# Side-chain swaps in a nanobody against a *Desulfomonile tiedjei* response regulator

The target was a sequence from the *Desulfomonile tiedjei* response regulator with CheY-like receiver, AAA-type ATPase and DNA-binding domains.

Target: MSVILHVEDEHSVRLLYKEVFEELGYKVIQAVDAEEALKFLRGNRPDIIVLDLKMPGMGGKRFLDKFHKMNTKIPVVISTAYPYFQGDPTALKADAYVVKSGDMTELLDSIRNLLGKPD

Starting nanobody (both chains numbered sequentially): QVQLVETGGGLVQAGGSLRLSCVASGGSFILLAMGWFRQAPGKERDFVAGITGSSGSTYYQDSVKGRFTISRDNAKNTVYLQMNSLKPEDTAVYYCKALFRRPGGGKPYESVWGRGTLVTVSS

Here is the predicted structure of the unmutated complex.
């Protein structure tokens, strides 16, 4: 059972994504901000991180900077409502980038590809 | 099938300069960002500098700021790293990385790495 660390400040998004991920057989651990996510990572190793880049106080960018310095091999998928990335090359510290839509197919495909699982 | 090829590495004395190039190829694609990472002997791969494909916004690791300059040539799908005032601690294999997607929408941006080019800075 693959473990997803989902970093997302918006409650309704966390509820929706957790339901979808669990229906597909993932275990989901959620963090509301970068600090909570980094605390989890100090003692735990998820199989993949799904990160909302547009969080209050530039939380997603701050997370990527600190996570990169931890030198782990855990893949990171950025999932964001906006092409906000356009002015910020820190997304190069992630392994994939998905713009949120009503259809989660792009995100789920990205997760499967990074985990090496067949479709 | 997007491929990145780095060139421009070599041996240089401290205080010297080198210019690295990274060319992206492999059909039609849209670059979100390109950049450079480095891996010193016995160390993990570390971010150096990045540049976005559309706006040209840049970001540098603190240890290279003011000494290294990243730039791009979109017509050639190429990113450059001008490295000045080189120090022995800059010795590393330098890797190019890109985030790209295929045209046509509905596809995520994916990452790809180059094979690396060795930079050795001697005292």
């Amino acid at each position: 059972m693959s473990v997803i660390l989902h970093v997302e400040d918006e409650h309704s998004v966390r509820l929706l994504y957790k339901e979808v991920f669990e229906e597909l057989g993932y275990k989901v651990i959620q963090a509301v901000d970068a600090e909570e996510a980094l605390k989890f990572l100090r003692g735990n190793r998820p199989d993949i991180i799904v990160l909302d880049l547009k969080m209050p106080g530039m939380g997603g960018k701050r997370f990527l900077d600190k996570f990169h310095k931890m030198n782990t091999k855990i893949p990171v998928v950025i999932s964001t409502a906006y092409p906000y990335f356009q002015g910020d090359p820190t997304a190069l510290k992630a392994d994939a980038y998905v713009v949120k839509s009503g259809d989660m197919t792009e995100l789920l495909d990205s997760i499967r590809n990074l985990l090496g699982k067949p479709d | 099938q997007v491929q990145l090829v780095e060139t421009g590495g070599g041996l240089v004395q401290a205080g010297g300069s080198l210019r690295l190039s990274c060319v992206a190829s492999g059909g039609s694609f849209i670059l979100l960002a390109m950049g450079w990472f480095r891996q010193a002997p016995g160390k993990e791969r570390d971010f150096v500098a990045g540049i976005t494909g559309s706006s040209g916004s840049t970001y540098y690791q603190d240890s290279v700021k003011g000494r290294f300059t990243i730039s791009r040539d979109n017509a050639k799908n190429t990113v450059y790293l001008q490295m000045n005032s080189l120090k022995p601690e800059d010795t590393a294999v330098y890797y190019c990385k890109a985030l790209f997607r295929r045209p046509g929408g509905g596809k995520p941006y994916e990452s790809v790495w180059g094979r690396g080019t060795l930079v050795t800075v001697s005292s």

All structures and binding changes here were predicted by computer, not measured in the lab.

## Tryptophan in place of Ala98

The nanobody's Ala98, in CDR3, only grazed the target's Leu92. With tryptophan there, the mutant was predicted to be a far worse binder than the starting sequence. No reliable complex emerged, perhaps because the bulky ring had no room.

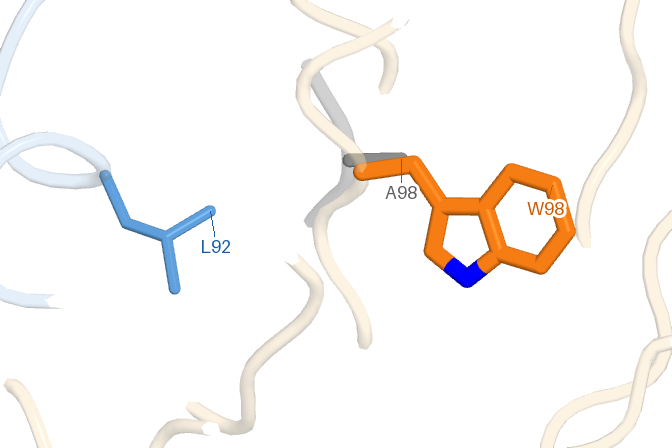
Tryptophan (orange) in place of Ala98 (gray), with the target's Leu92 (blue). Throughout, dashed lines are the polar contacts of just the one model drawn; the description keeps to bonds found in a majority of the models.

## Proline in place of Leu32, aspartate in place of Ser57

Leu32 in CDR1 rested against the target's Tyr97, and Ser57 in CDR2 against its Gly87. The pair's predicted effect on binding was unfavorable. Pro32 met the target's Phe85 instead, as did the nanobody's Tyr109, while Asp57 only skimmed Gly87 and Pro89. Either swap could have been responsible.

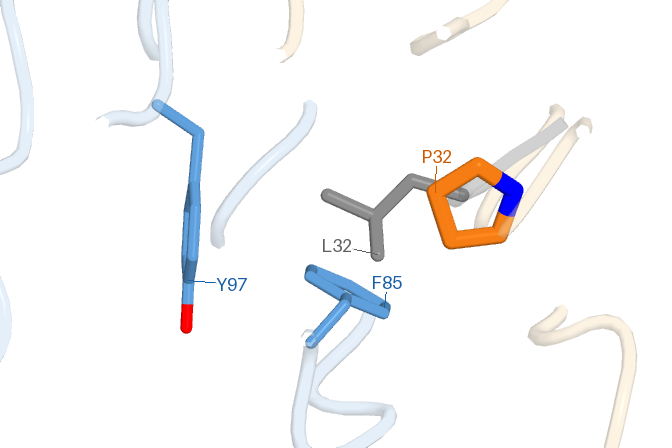
Proline in place of Leu32, with the target's Phe85 and Tyr97.

## Alanine in place of Ser111

Ser111 in CDR3 paired backbones with the target's Asp95 and also hydrogen-bonded to that backbone through its hydroxyl. The alanine mutant was expected to bind more strongly, and it became the parent sequence. Ala111 kept the pairing and side-chain contact. The hydroxyl was evidently dispensable, though the contacts did not explain the gain.

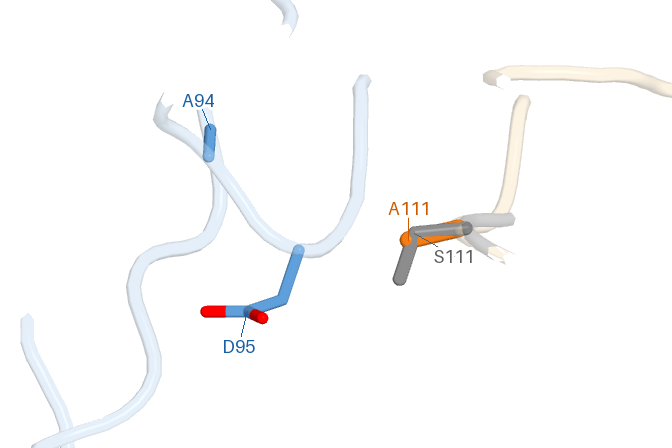
Alanine in place of Ser111, with the target's Ala94 and Asp95.

## Serine in place of Thr52, valine in place of Pro108

Thr52 in CDR2 lay against the target's Gly87, Asp88 and Pro89, while Pro108 in CDR3 brushed its Tyr97, Val98, Glu106 and Ser110. Together, the swaps strengthened the modelled interaction, and both joined Ala111 in the parent sequence.

Ser52 hydrogen-bonded to the backbone of Gly87, and Val108 settled against Val98 and Glu106. The nanobody's Leu32 reached Gly87, and its Lys107 paired backbones with the target's Val99. Valine suits extended strands and may have helped CDR3 lie along the target's strand, but neither swap was tested alone.

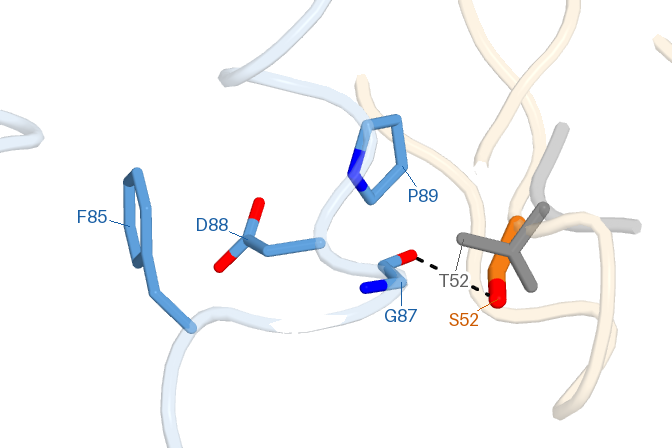
Serine in place of Thr52, with the target's Phe85, Gly87, Asp88 and Pro89.

## Glycine in place of Leu32, asparagine in place of Gly105

Leu32 now touched the target's Gln86, Gly87 and Tyr97, while Gly105 in CDR3 had no lasting contact. Predicted affinity fell below the parent sequence's. Gly32 only grazed Gln86, and Asn105 found no partner. The nanobody's Phe47 and Leu99 left the target's Leu92, and Lys107 lost its hydrogen bond to Glu106. Removing leucine's hydrophobic bulk seemed the likelier cause.

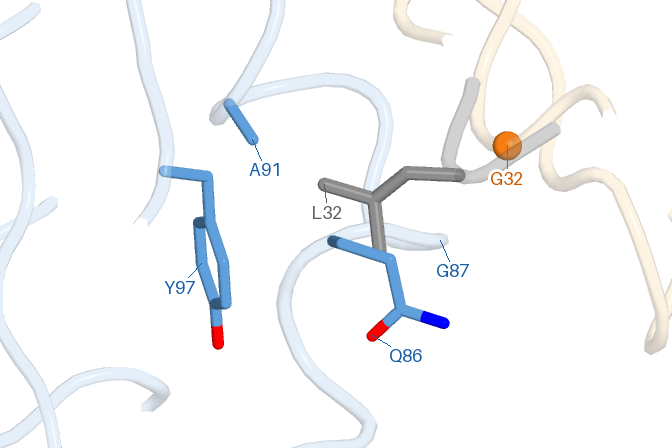
Glycine in place of Leu32, with the target's Gln86, Gly87, Ala91 and Tyr97.

## Arginine in place of Lys107, glutamine in place of Glu110

Lys107 paired with the target's Val99 and made a backbone hydrogen bond to its Glu106, while the nanobody's Glu110 brushed Asp95. This was probably a neutral change for binding, and the parent sequence stayed. Arg107 kept those bonds and leaned on Glu106, and Gln110 remained peripheral, suggesting that its charge mattered little.

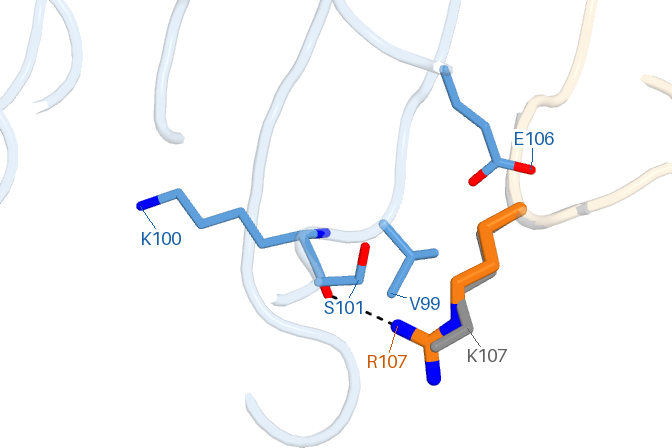
Arginine in place of Lys107, with the target's Val99, Lys100, Ser101 and Glu106.

## Arginine in place of Tyr109

Tyr109 in CDR3 hydrogen-bonded to the target's Gln86, and both paired backbones with its Tyr97 and lay against it. Arginine's computed effect on binding was strongly unfavorable. Arg109 kept these contacts, but the nanobody's Leu32 lost Gly87 and Tyr97, and Phe47 lost Leu92. The aromatic ring probably supported neighboring packing in a way a flexible, charged chain could not.

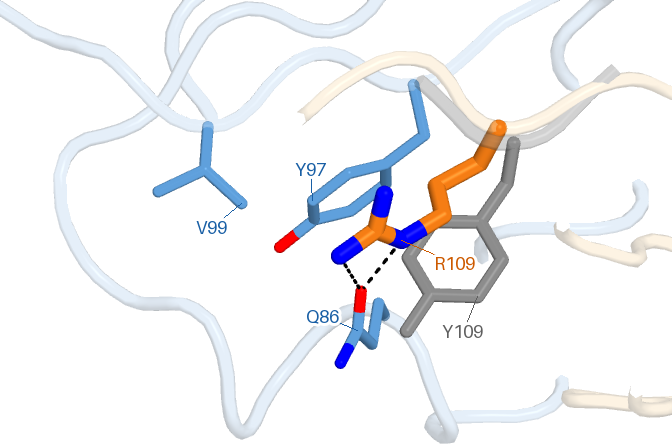
Arginine in place of Tyr109, with the target's Gln86, Tyr97 and Val99.

## Asparagine in place of Gly105

Gly105, which had no steady partner on the target, was next swapped alone. Expected binding was on par with the parent sequence, which was kept. Asn105 stayed clear of the target too, despite small shifts at the nanobody's Leu32 and Lys107. This pointed to Gly32 as the cause of the earlier double mutant's decline.

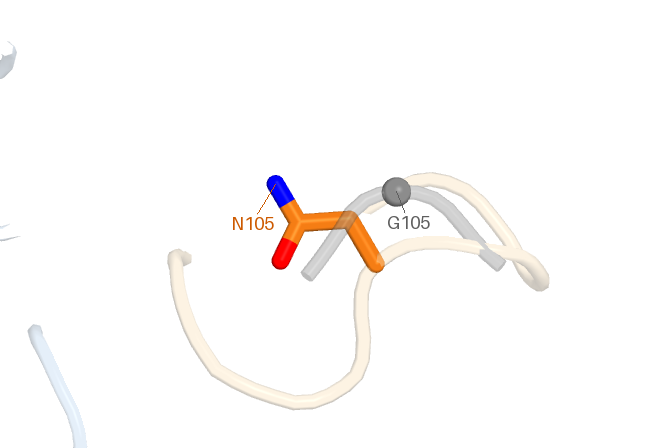
Asparagine in place of Gly105, with no target residue close enough to draw.

## Isoleucine in place of Leu99

The nanobody's Leu99, in CDR3, nestled against the target's Ala91 and Leu92. Isoleucine greatly weakened the predicted interaction. Ile99 kept Leu92 but lost Ala91. These side chains are equal in size, but isoleucine branches nearer the backbone, so shape probably mattered as well as hydrophobicity.

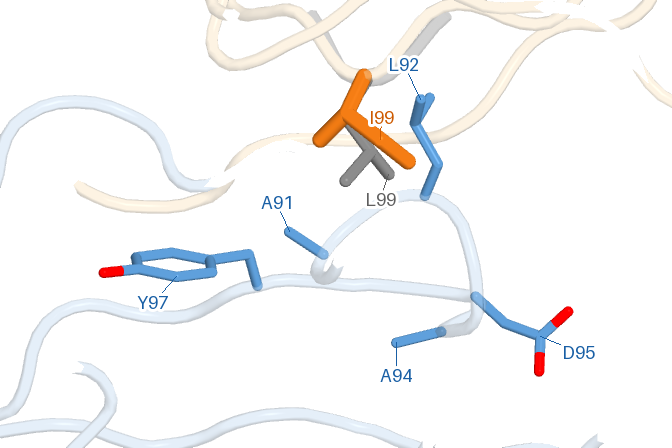
Isoleucine in place of Leu99, with the target's Ala91, Leu92, Ala94, Asp95 and Tyr97.

## Arginine in place of Lys107

Lys107, bonded through its backbone to the target's Val99 and Glu106, was also swapped alone. Predicted affinity was retained, and the parent sequence stood. Arg107 preserved both bonds and reached the target's Ser101. Either long, positive side chain apparently served.

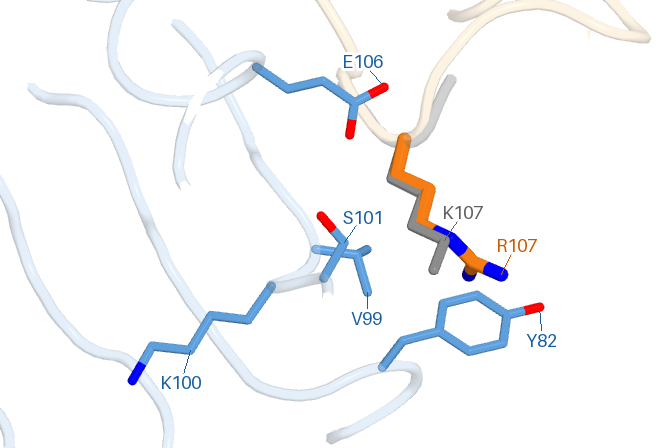
Arginine in place of Lys107, with the target's Tyr82, Val99, Lys100, Ser101 and Glu106.

## Asparagine in place of Gly105, arginine in place of Lys107

These swaps combined the unengaged Gly105 position with that of Lys107, beside the target's Val99 and Glu106. The change was probably neutral for binding and was not carried forward. Asn105 grazed Glu106, while Arg107 gained a hydrogen bond to Ser101 and a salt bridge with Glu106. Such polar contacts may earn little because they compete with water.

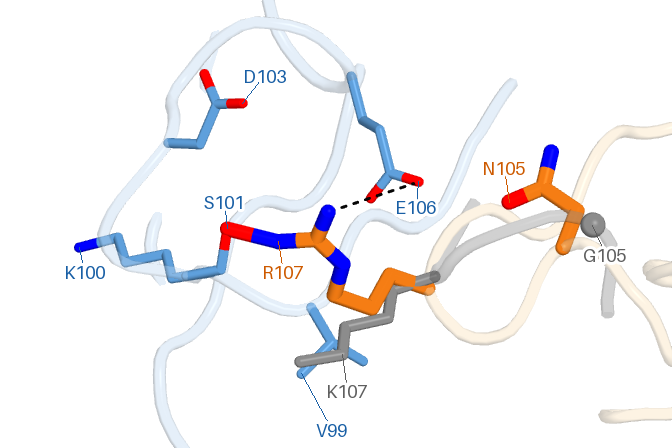
Arginine in place of Lys107 and asparagine in place of Gly105, with the target's Val99, Ser101 and Glu106.

## Glycine in place of Leu32, glutamate in place of Tyr109

The nanobody's Leu32 and Tyr109 both touched the target's Gln86 and Tyr97. The modelled effect on binding was sharply unfavorable. Gly32 lost contact, and Glu109 kept the backbone pairing but not the hydrogen bond to Gln86. Phe47 left the target's Leu92, and Ser52 lost its bond to Gly87. Both swaps plausibly thinned the same hydrophobic patch.

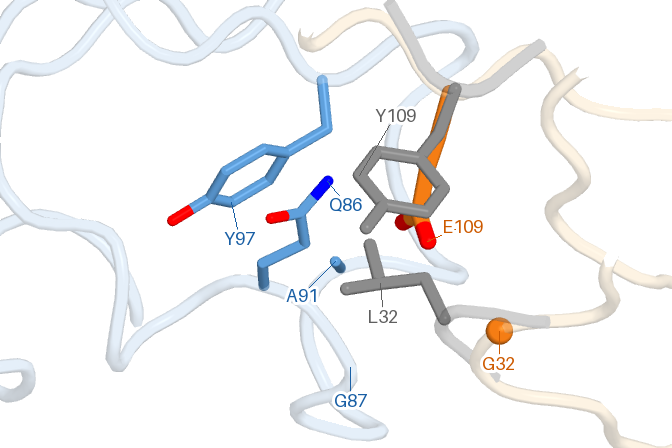
Glutamate in place of Tyr109 and glycine in place of Leu32, with the target's Gln86, Gly87, Ala91 and Tyr97.

## Phenylalanine in place of Gly50, tyrosine in place of Lys107

Gly50 in CDR2 lightly touched the target's Pro89 and Leu92, and Lys107 lay along its Val99. Binding was expected to be much weaker than the parent sequence's. The mutant could not be placed reliably on the target. Phenylalanine may have crowded the space beside Leu92, though tyrosine could have contributed.

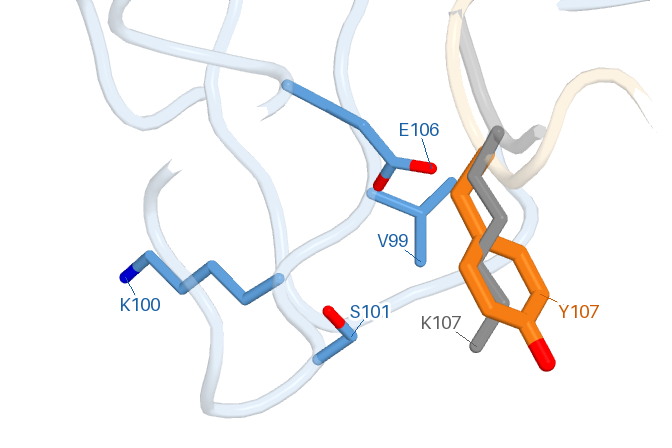
Tyrosine in place of Lys107, with the target's Val99, Lys100, Ser101 and Glu106.

## Valine in place of Leu32, glutamate in place of Lys107

Leu32 spanned the target's Gln86, Gly87 and Tyr97, while Lys107 bonded to its Val99 and Glu106. These swaps severely weakened the computed interaction. Val32 reached only Gln86, Glu107 kept Val99 but lost Glu106, and Phe47 slipped off the target's Leu92. A shorter side chain at 32 and charge repulsion from Glu106 were both plausible causes.

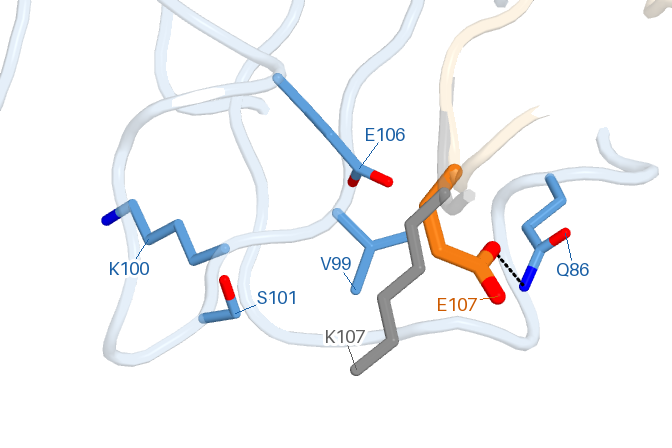
Glutamate in place of Lys107, with the target's Gln86, Val99, Ser101 and Glu106.

## Tyrosine in place of Lys107, serine in place of Tyr109

The nanobody's Lys107 and Tyr109 lined the target's strand at Val99 and Tyr97. Predicted affinity dropped steeply. Both backbone pairings survived, but Tyr107 traded Glu106 for Ser101, and Ser109, though bonded to Gln86, no longer rested against Tyr97. Leu32 and Phe47 lost the same contacts as with Arg109, again implicating the missing ring without clearing Tyr107.

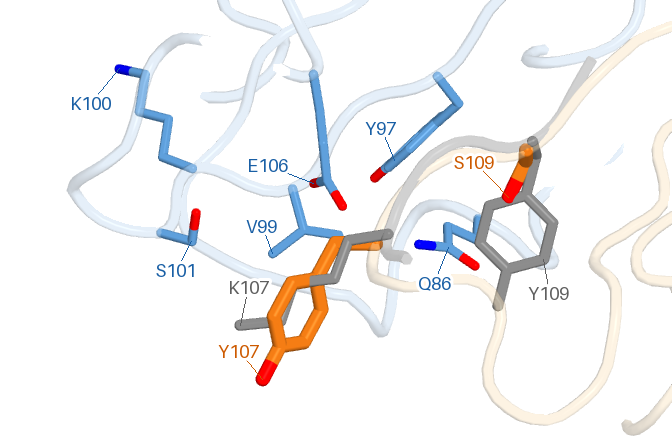
Tyrosine in place of Lys107 and serine in place of Tyr109, with the target's Gln86, Tyr97, Val99, Ser101 and Glu106.

## Glycine in place of Leu32, proline in place of Ser52

Leu32 lay against the target's Gln86, Gly87 and Tyr97, and Ser52 hydrogen-bonded to Gly87. This mutant was probably a worse binder. Gly32 only skimmed Gln86, and Pro52, lacking a hydroxyl, touched Pro89 instead. The nanobody's Ala33 gained Gln86 and Gly87, but Phe47 lost Leu92, and Tyr59 lost Asp65 and Thr90. Gly32 alone might have explained the decline.

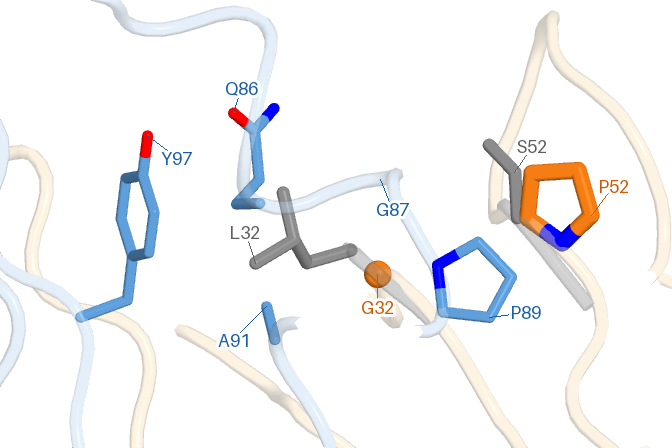
Glycine in place of Leu32 and proline in place of Ser52, with the target's Gln86, Gly87, Pro89, Ala91 and Tyr97.

## What the target wanted

The best design carried Ser52, Val108 and Ala111, and was predicted to bind far better than the starting nanobody, with a confidently modelled interface.

Final sequence: QVQLVETGGGLVQAGGSLRLSCVASGGSFILLAMGWFRQAPGKERDFVAGISGSSGSTYYQDSVKGRFTISRDNAKNTVYLQMNSLKPEDTAVYYCKALFRRPGGGKVYEAVWGRGTLVTVSS

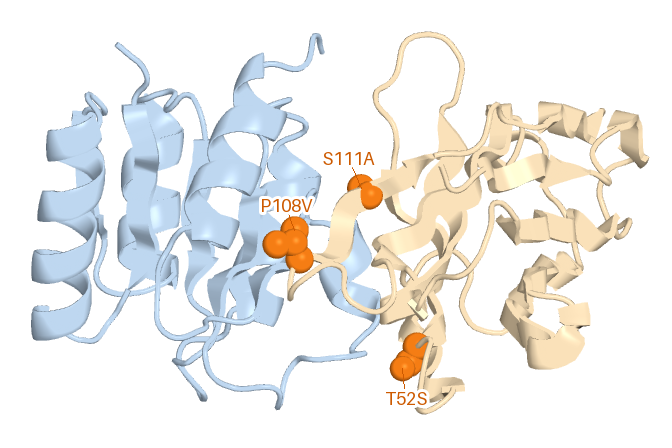
The final complex, with the target pale blue, the nanobody pale orange and the changed side chains as orange spheres.

The predictions favored a CDR3 that paired backbones with the target's Asp95, Tyr97 and Val99. Along it they preferred alanine at 111, tyrosine at 109 and lysine or arginine at 107, with valine at 108 and serine at 52 supported only as a pair.

They also favored leucine at nanobody positions 32 and 99, covering the target's Tyr97 and its Ala91 and Leu92, respectively. The nanobody's Ala33, Phe37 and Phe47 helped surround Leu92, while Asp46, Tyr59 and Lys97 supplied hydrogen bonds, though none of these was varied.

The predictions argued against shrinking Leu32, losing the ring at 109, isoleucine at 99 and bulk at 98. Bulk at 50 and glutamate or tyrosine at 107 were suspect but never isolated, and extra polar contacts around the target's Glu106 brought no predicted gain.